The target is a helix-turn-helix domain-containing protein.

Target sequence (residues named without a prefix): MTVSKTKTSFYRRLYVAWLIDSGTACSVPALMAATGMPRRTAQDTLAALADLDIDCNFEQDDGERHNAGRYAIRDWGAIDKGWIERNLPRIKSILEYP

Starting antibody Fv (heavy chain H: and light chain L:, each numbered sequentially): VH: QVQLQESGPGLVKPSETLSLTCTVSGFLVSKHVVHWVRQAPGKGLEWLGVISKLGKEKYNTPFTSRLTISVDTSKNQFSLKLSSVTAADTAVYYCARDLNKALQHWGQGTLVTVSS VL: EIVLTQSPDFQSVTPKEKVTITCRASQSFKNPPHWYQQKPDQSPKLLIKHGSERASGIPSRFSGSGSGTDFTLTINSLEAEDAATYYCQQDYSMPNTFGQGTKLEIK

Folding the sequences together gives this model.
């Protein structure tokens, strides 16, 4: 079965946004570890969330450790997070992510 | 040193509009997210709403028709307006700075009493 | 909306005891809750963020854990200054919600 590049790119954006919003992976290294995607792919996907009107920002933590920050989803735009959650197995299967 | 301070009238008459200001220092309102939370006397915390860095508001369901949260970047302030108040709106009102979704810094709170 | 139900509502505790406060969600979610402490006539204070991360300056006797629908705040050796009301908060689903609170008193 052939999946278009458009569909694959769209599902990757949805899944990356969900990984961030669920707290599962909130940094480029964490996204790479969770999915196996290359660093450039993670960065490009994060930058592309704005194309879906998803408000995603890198936010520094003002804790004692002076940590690098983490990404946060502040608005989903027109995207239904509930749909993503109901369809996670299908999305992961199409993307071939664990 | 991050500080938030709520201010406004302590007494508001029923049916009028409650107006509060959150004056902040130690950060720019254009770069941070602030929530409003209230607490009726002897009761728990109730989340009211939030305004994003892009100026998008989200409100708790019971307040969607009465509540307006806004930001003034020139004064480095957040504001809250709650219309058509009743005695049930008597509470201590807090503004709180959001860091990574957690409410890290809180104002001291201001009591607003709704009474004739 | 996600309802958070804390247990117990109130507990009288002795210094040095281990105290566990629970927060149960009406539906499962992945992003663990935050915990706040509020002493009488004071603003809430962030204790634990994202389920288990202590906020800056919070003593190590405070810890958080849990997943799914069941989350806990543990005070491993209670001190007198820990007498307060404790709240859990979720931010996974709009609207944000708080638990009803758990009041701890020293006795």
């Amino acid at each position: 079965m052939t999946v278009s590049k458009t569909k694959t790119s769209f599902y990757r954006r949805l899944y990356v946004a969900w990984l961030i919003d669920s707290g599962t992976a909130c940094s480029v290294p964490a996204l790479m570890a969770a999915t196996g995607m290359p660093r450039r792919t993670a960065q490009d996907t994060l930058a592309a969330l704005a194309d879906l009107d998803i408000d995603c920002n890198f936010e520094q933590d003002d804790g004692e450790r002076h940590n690098a920050g983490r990404y946060a989803i502040r608005d989903w735009g027109a995207i239904d997070k509930g749909w993503i959650e109901r369809n996670l197995p299908r999305i992961k299967s199409i993307l071939e992510y664990p | 040193q991050v500080q938030l301070q709520e201010s406004g009238p302590g007494l508001v008459k029923p049916s009028e509009t409650l107006s509060l200001t959150c004056t902040v220092s130690g950060f720019l309102v254009s770069k941070h997210v602030v929530h409003w939370v209230r607490q009726a006397p002897g009761k728990g915390l109730e989340w009211l709403g939030v305004i994003s860095k892009l100026g998008k508001e989200k409100y708790n369901t019971p307040f969607t028709s009465r509540l307006t949260i806004s930001v003034d970047t020139s004064k480095n302030q957040f504001s809250l307006k709650l219309s058509s108040v009743t005695a049930a709106d008597t509470a201590v009102y807090y503004c709180a700075r959001d860091l990574n979704k957690a409410l890290q810094h809180w104002g001291q709170g201001t009591l607003v009493t709704v009474s004739s | 909306e996600i309802v958070l139900t804390q247990s117990p509502d109130f507990q009288s505790v002795t210094p040095k005891e281990k105290v566990t406060i629970t927060c149960r969600a009406s539906q499962s979610f992945k992003n663990p809750p935050h915990w706040y402490q509020q002493k009488p006539d004071q603003s809430p204070k962030l204790l634990i963020k994202h389920g288990s991360e202590r906020a800056s300056g919070i003593p190590s006797r405070f810890s958080g854990s849990g997943s799914g629908t069941d989350f806990t705040l543990t005070i491993n050796s209670l001190e007198a200054e820990d007498a307060a009301t404790y709240y859990c908060q979720q931010d996974y689903s709009m609207p944000n919600t708080f638990g009803q609170g758990t009041k701890l008193e020293i006795k």

All structures and binding outcomes here are computational predictions, and none has been measured.

## H:Lys53Arg and H:Asp98Glu

Problem: Which way does predicted affinity move with H:Lys53Arg and H:Asp98Glu?

Solution: Sharply downward. In the starting design, H:Lys53 in CDR-H2 forms a salt bridge with Glu59, and H:Asp98 in CDR-H3 with Arg74. Both charges survive, yet the mutant cannot be placed reliably on the target. The longer side chains may fit poorly, but neither can be blamed alone.

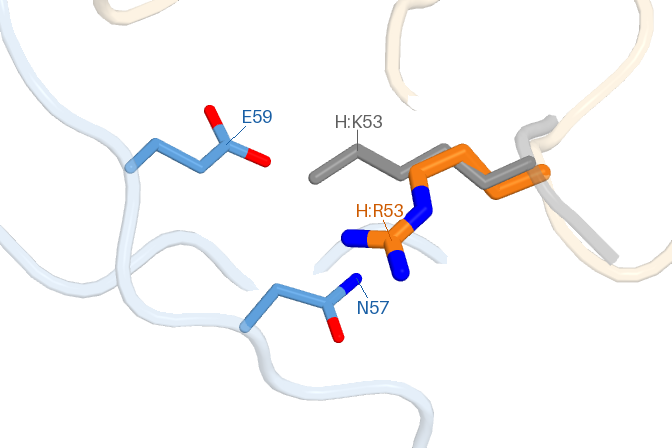
H:Lys53Arg near Asn57 and Glu59, overlaid on the earlier pose, with the old side chain gray, the new one orange and target residues blue. These views use one predicted model apiece and draw its polar contacts as dashes; a bond that most other predictions lack is treated as absent in the text.

## H:Leu54Ile and H:Lys56Arg

Problem: Are H:Leu54Ile and H:Lys56Arg a gain-of-affinity pair?

Solution: No, predicted affinity is essentially unchanged. In CDR-H2, isoleucine gives up a faint contact with Asp55, while arginine, positive like lysine, keeps the salt bridge to Asp75. The starting design remains the running best.

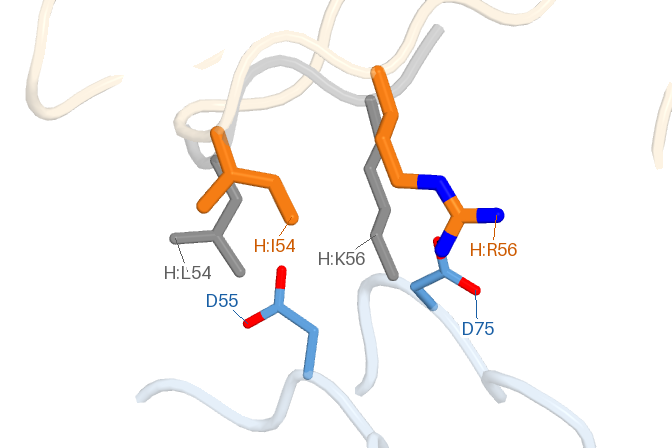
H:Leu54Ile and H:Lys56Arg with Asp55 and Asp75.

## H:Val33Ile and H:Leu99Asp

Problem: What is the predicted effect of H:Val33Ile and H:Leu99Asp on binding?

Solution: Negative. H:Ile33 in CDR-H1 meets Arg74 more fully than valine does. But where H:Leu99 rests against Asp62, aspartate brings like charges together. Repulsion is a plausible cause, though this pair cannot isolate it.

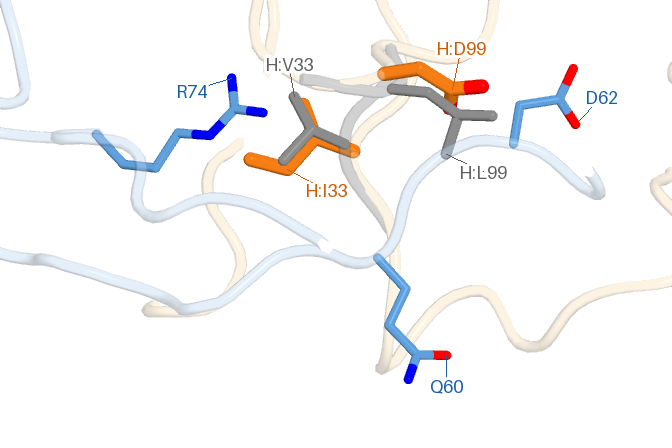
H:Val33Ile and H:Leu99Asp with Gln60, Asp62 and Arg74.

## H:Asn100Lys

Problem: Does H:Asn100Lys improve recognition of the target?

Solution: No, modelled recognition worsens. H:Asn100 hydrogen-bonds to Arg70 and the Glu59 backbone. Lysine gains salt bridges to Asp61 and Glu64 but loses the bond to Arg70. Among other rearrangements, L:Glu53 loses its bridge to Arg70 and H:Leu99 leaves Asp62. A long cation beside Arg70 may disrupt more than it adds.

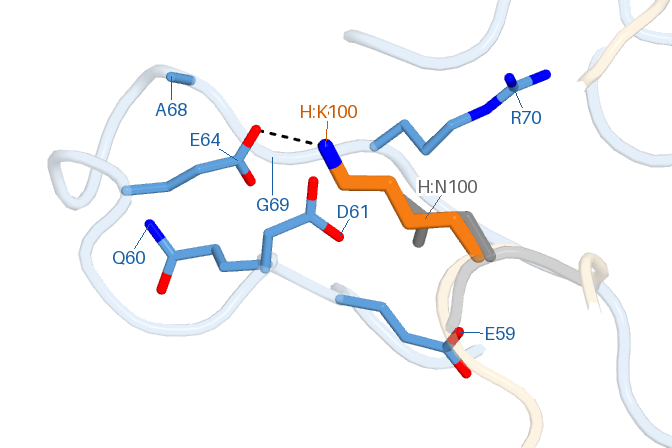
H:Asn100Lys among Glu59, Asp61, Glu64 and Arg70.

## H:Leu54Tyr

Problem: Is binding lost with H:Leu54Tyr?

Solution: No, it is predicted to hold steady. Leucine only grazes Asp55, and tyrosine does little more, skimming Asp55 and Asn57. The ring apparently finds little to hold, and is not kept.

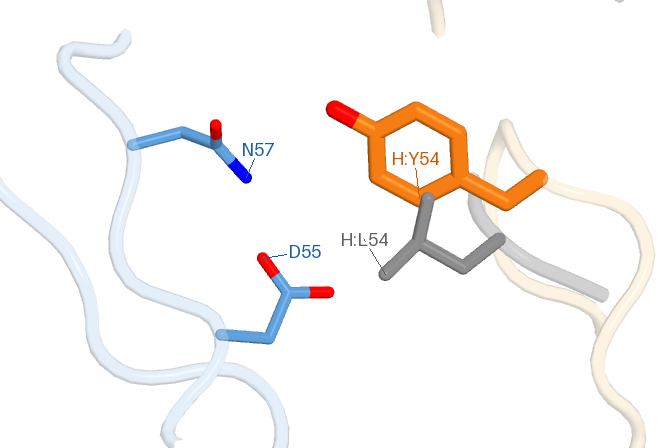
H:Leu54Tyr beside Asp55 and Asn57.

## L:Lys30Phe

Problem: In which direction does L:Lys30Phe move computed affinity?

Solution: Nowhere much. This CDR-L1 lysine lies against the target's helical Trp18 and Ser22. Phenylalanine also reaches Asp21, Lys81 and Glu85, but the pose shifts, H:Leu99 leaves Asp62, and L:Tyr92 loses its hydrogen bond to Glu85. Gains and losses may cancel, and lysine stays.

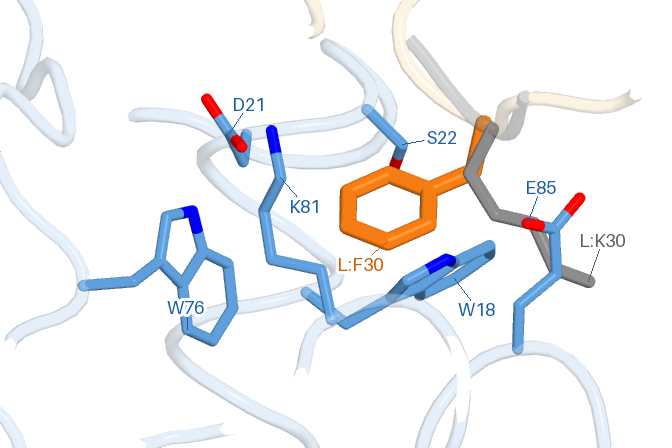
L:Lys30Phe near Trp18, Asp21, Ser22, Lys81 and Glu85, with the old binder overlaid on the new pose.

## H:Lys101Leu and L:His50Ser

Problem: Do H:Lys101Leu and L:His50Ser bring a gain in affinity?

Solution: No, they greatly reduce predicted affinity, and no dependable pose emerges. H:Lys101 bridges to Asp21, hydrogen-bonds to the Ile73 backbone and lies along Arg74, whereas L:His50 in CDR-L2 merely brushes Arg70. Losing lysine's charged tip seems the likelier cause, but it is not tested alone.

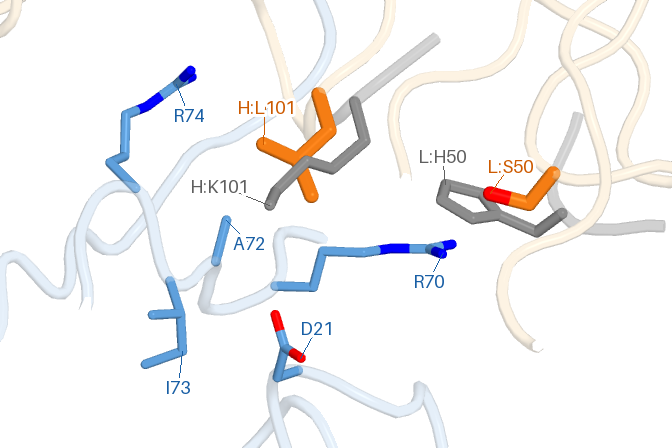
H:Lys101Leu and L:His50Ser with Asp21, Arg70, Ile73 and Arg74.

## H:Val33Asp

Problem: What is the computed effect of H:Val33Asp on binding?

Solution: Negative. Valine makes glancing contact with Arg74, so an acid might seem a natural partner, yet the mutant has no convincing pose. Perhaps aspartate sheds water here without reaching a good salt-bridge geometry.

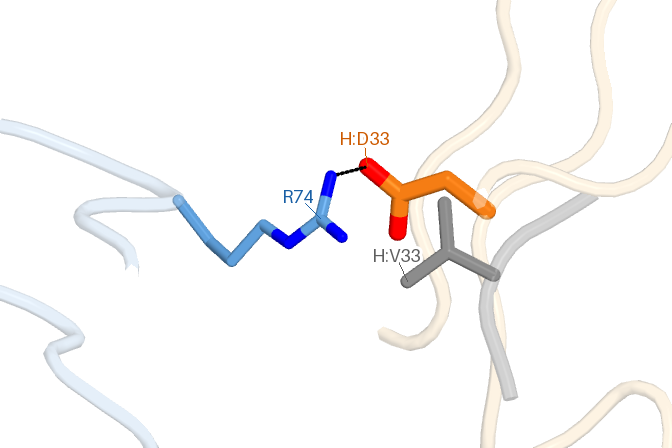
H:Val33Asp beside Arg74.

## H:Leu54Ile

Problem: Does H:Leu54Ile alone confer better recognition?

Solution: No, predicted recognition is about the same. Isoleucine brushes Asp55 just as leucine does. Taken with tyrosine, this suggests a tolerant position, and leucine stays.

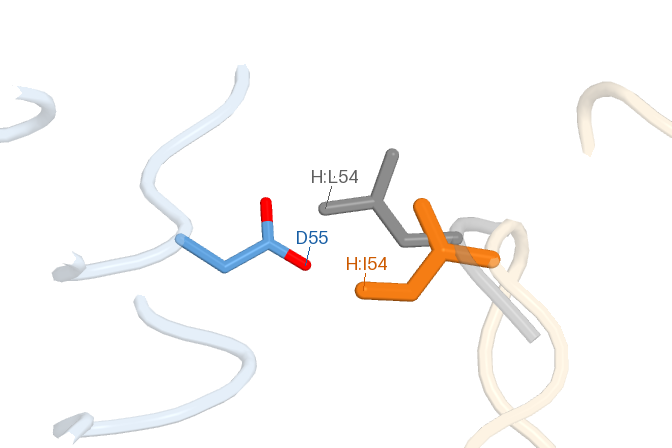
H:Leu54Ile beside Asp55.

## H:Ser52Thr

Problem: Is binding lost with H:Ser52Thr?

Solution: No, predicted binding improves. This CDR-H2 serine has no lasting target contact, while threonine just reaches Asp55 and Arg74. Such faint contacts explain little, though the added methyl may fill a gap or steady the loop. This mutant becomes the running best.

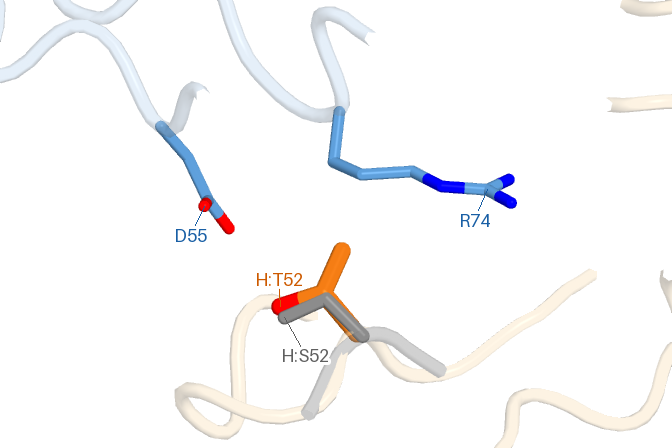
H:Ser52Thr with Asp55 and Arg74.

## H:Lys53Arg and L:Ser93Asn

Problem: Which way does expected affinity go with H:Lys53Arg and L:Ser93Asn?

Solution: Upward, and both carry forward. In the running best, H:Lys53 only skims Asn57 and Glu59. Arginine's broad, charged head bridges to Asp55 and hydrogen-bonds to Asn57 along a target strand. L:Asn93 in CDR-L3 adds a light touch on Lys81, where serine has no steady contact.

The contacts point to arginine without isolating it. They also cast suspicion on H:Asp98Glu in the first mutant, although the background differs.

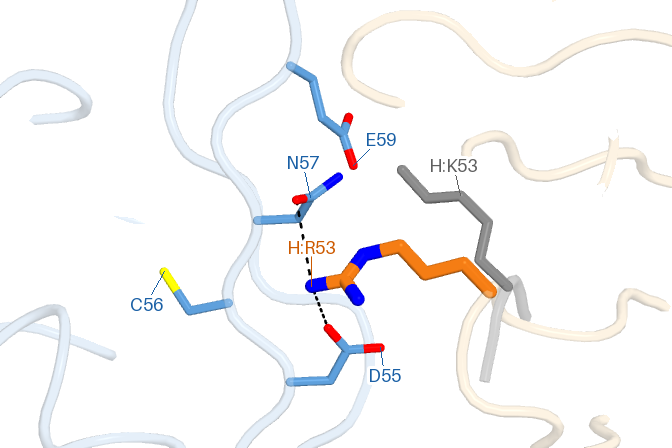
H:Lys53Arg with Asp55, Asn57 and Glu59.

## H:Lys56Tyr

Problem: Is H:Lys56Tyr a gain-of-affinity mutation?

Solution: No, it cuts predicted affinity steeply. The salt bridge to Asp75 dwindles to a marginal contact, and nearby H:Lys58 loses its hydrogen bond to the Arg74 backbone. Since arginine is tolerated here, positive charge is probably what matters.

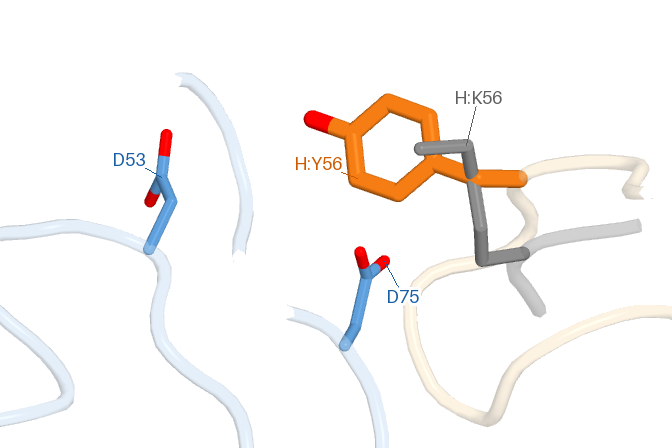
H:Lys56Tyr with the target's Asp53 and Asp75.

## H:Thr52Trp and L:Tyr92Gln

Problem: In brief, what is the modelled effect of H:Thr52Trp and L:Tyr92Gln on binding?

Solution: Strongly negative. Tryptophan outreaches threonine, hydrogen-bonding to Asp55 and pressing against Arg74 and Asp75, but H:Lys56 loses its salt bridge. Glutamine keeps the backbone hydrogen bond to Lys81 while losing tyrosine's bond to Glu85 and its spread across Asp21, Ser22, Lys81 and Glu85. Crowding, the missing ring or both could be responsible.

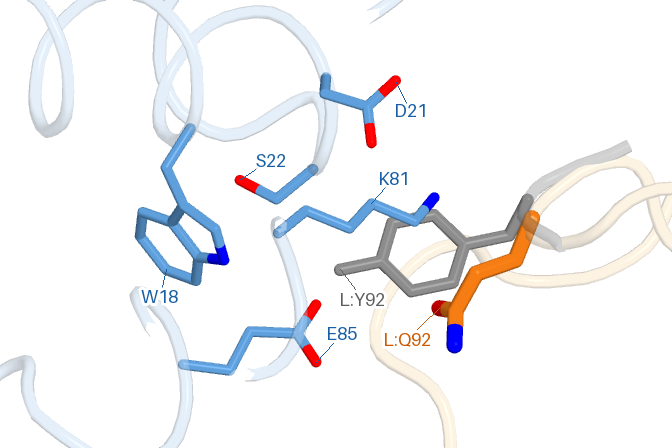
L:Tyr92Gln with Trp18, Asp21, Ser22, Lys81 and Glu85.

## L:Pro32Asn

Problem: Does L:Pro32Asn improve recognition of the target?

Solution: Yes, predicted recognition improves, giving a new running best. The contacts do not explain why: neither residue steadily touches the target, and L:Lys30 even loses contact with Ser22. Removing proline's backbone constraint may let CDR-L1 settle more comfortably.

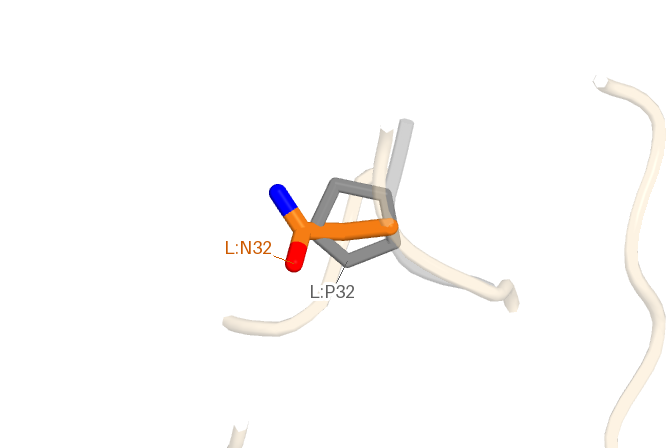
L:Pro32Asn, with no target residue near enough to draw.

## L:Asn31Tyr

Problem: Is binding lost with L:Asn31Tyr?

Solution: Yes, computed binding declines severely. Both side chains rest against Ser22. Elsewhere, H:Lys101 stops lying along Arg74, and H:Asn100 gains a backbone hydrogen bond to Glu59. The bulky ring may nudge the interface, but these changes hardly explain so large a drop.

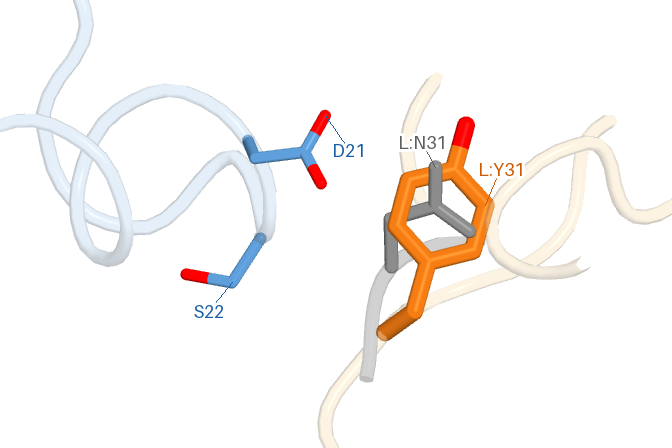
L:Asn31Tyr beside Asp21 and Ser22.

## L:Tyr92Glu

Problem: Where does predicted affinity move with L:Tyr92Glu?

Solution: Far downward, with no reliable pose. Tyrosine hydrogen-bonds to Trp18 and Glu85 and nestles against Asp21, Lys81 and Glu85. Glutamate removes the ring and would put a negative charge near those acids. Like the glutamine-bearing mutant, this suggests that the target's helices favor tyrosine's broad face and hydroxyl.

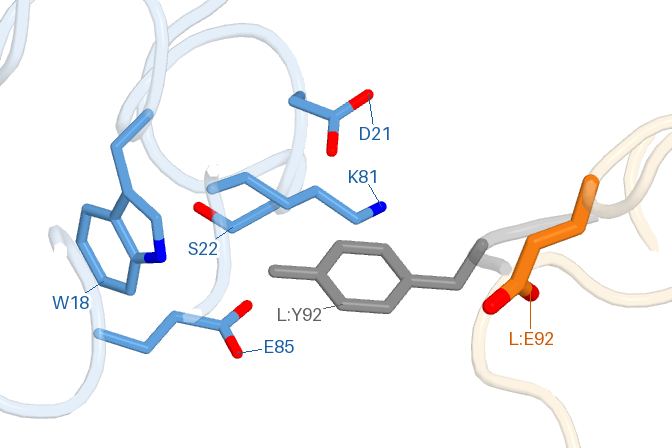
L:Tyr92Glu among Trp18, Asp21, Lys81 and Glu85.

## H:Val33Ile

Problem: Is H:Val33Ile alone a gain-of-affinity mutation?

Solution: No, expected affinity hardly changes, so valine stays. Isoleucine turns a glancing contact with Arg74 into a snug one, to no evident benefit. This points to H:Leu99Asp as the liability in the earlier pair, though the background has since changed.

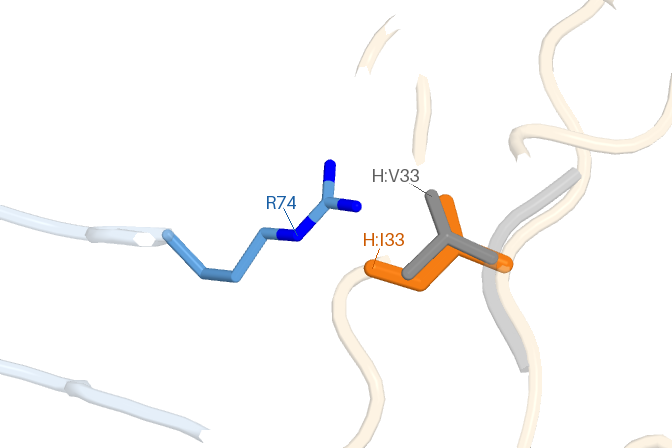
H:Val33Ile beside Arg74.

## H:Asn100Ala and L:Asn31Tyr

Problem: What is the predicted effect of H:Asn100Ala and L:Asn31Tyr on binding?

Solution: Negative. Alanine loses the hydrogen bond to Arg70, though it sits against Asp61 and Arg70 and bonds to Glu59 through its backbone. L:Tyr31 still meets Ser22, while H:Lys101 loses its bonds to Asp21 and Ile73. The drop is smaller than with L:Asn31Tyr alone, so it does not show that alanine is harmful.

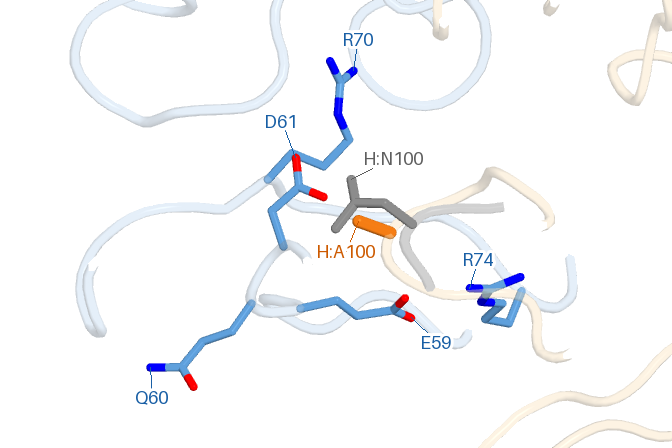
H:Asn100Ala with Glu59, Asp61, Arg70 and Arg74.

## What the target wants

The overall best design carries H:Ser52Thr, H:Lys53Arg, L:Pro32Asn and L:Ser93Asn. It has a confidently modelled interface and is predicted to bind far better than the starting design.

Final sequence: VH: QVQLQESGPGLVKPSETLSLTCTVSGFLVSKHVVHWVRQAPGKGLEWLGVITRLGKEKYNTPFTSRLTISVDTSKNQFSLKLSSVTAADTAVYYCARDLNKALQHWGQGTLVTVSS VL: EIVLTQSPDFQSVTPKEKVTITCRASQSFKNNPHWYQQKPDQSPKLLIKHGSERASGIPSRFSGSGSGTDFTLTINSLEAEDAATYYCQQDYNMPNTFGQGTKLEIK

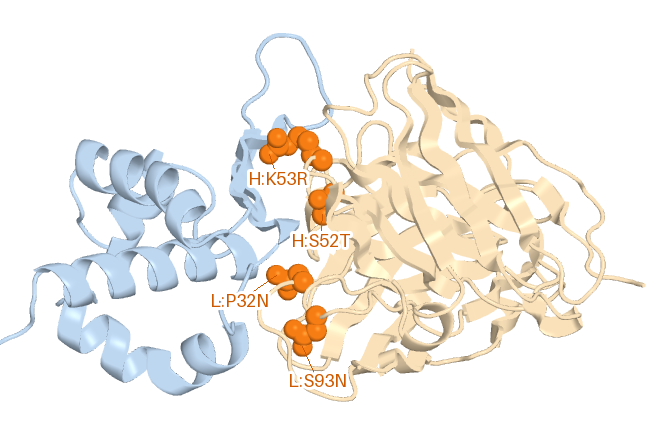
The final complex, with the target pale blue, the binder pale orange and side chains that differ from the start as orange spheres.

Along the target's strands, the predictions favor a positively charged CDR-H2: H:Arg53 facing Asp55, and H:Lys56 (or arginine) and H:Lys58 facing Asp75. In CDR-H3, they favor keeping H:Asp98 paired with Arg74, H:Lys101 with Asp21 and uncharged H:Leu99 beside Asp62, though that evidence comes from paired mutations. Neutral H:Asn100 and acidic L:Glu53 suit Arg70, and aromatic L:Tyr92 appears to anchor the binder on the helices.

Around this core, the predictions prefer H:Thr52 and L:Asn32, modest side chains with little or no target contact. Valine or isoleucine serves at H:33, and added rings at H:54 or L:30 earn nothing. They disfavor acids at H:33, L:92 and probably H:99, lysine at H:100, and tyrosine at H:56 or L:31. Here, new contacts tend to bring no predicted gain when they displace existing salt bridges and hydrogen bonds.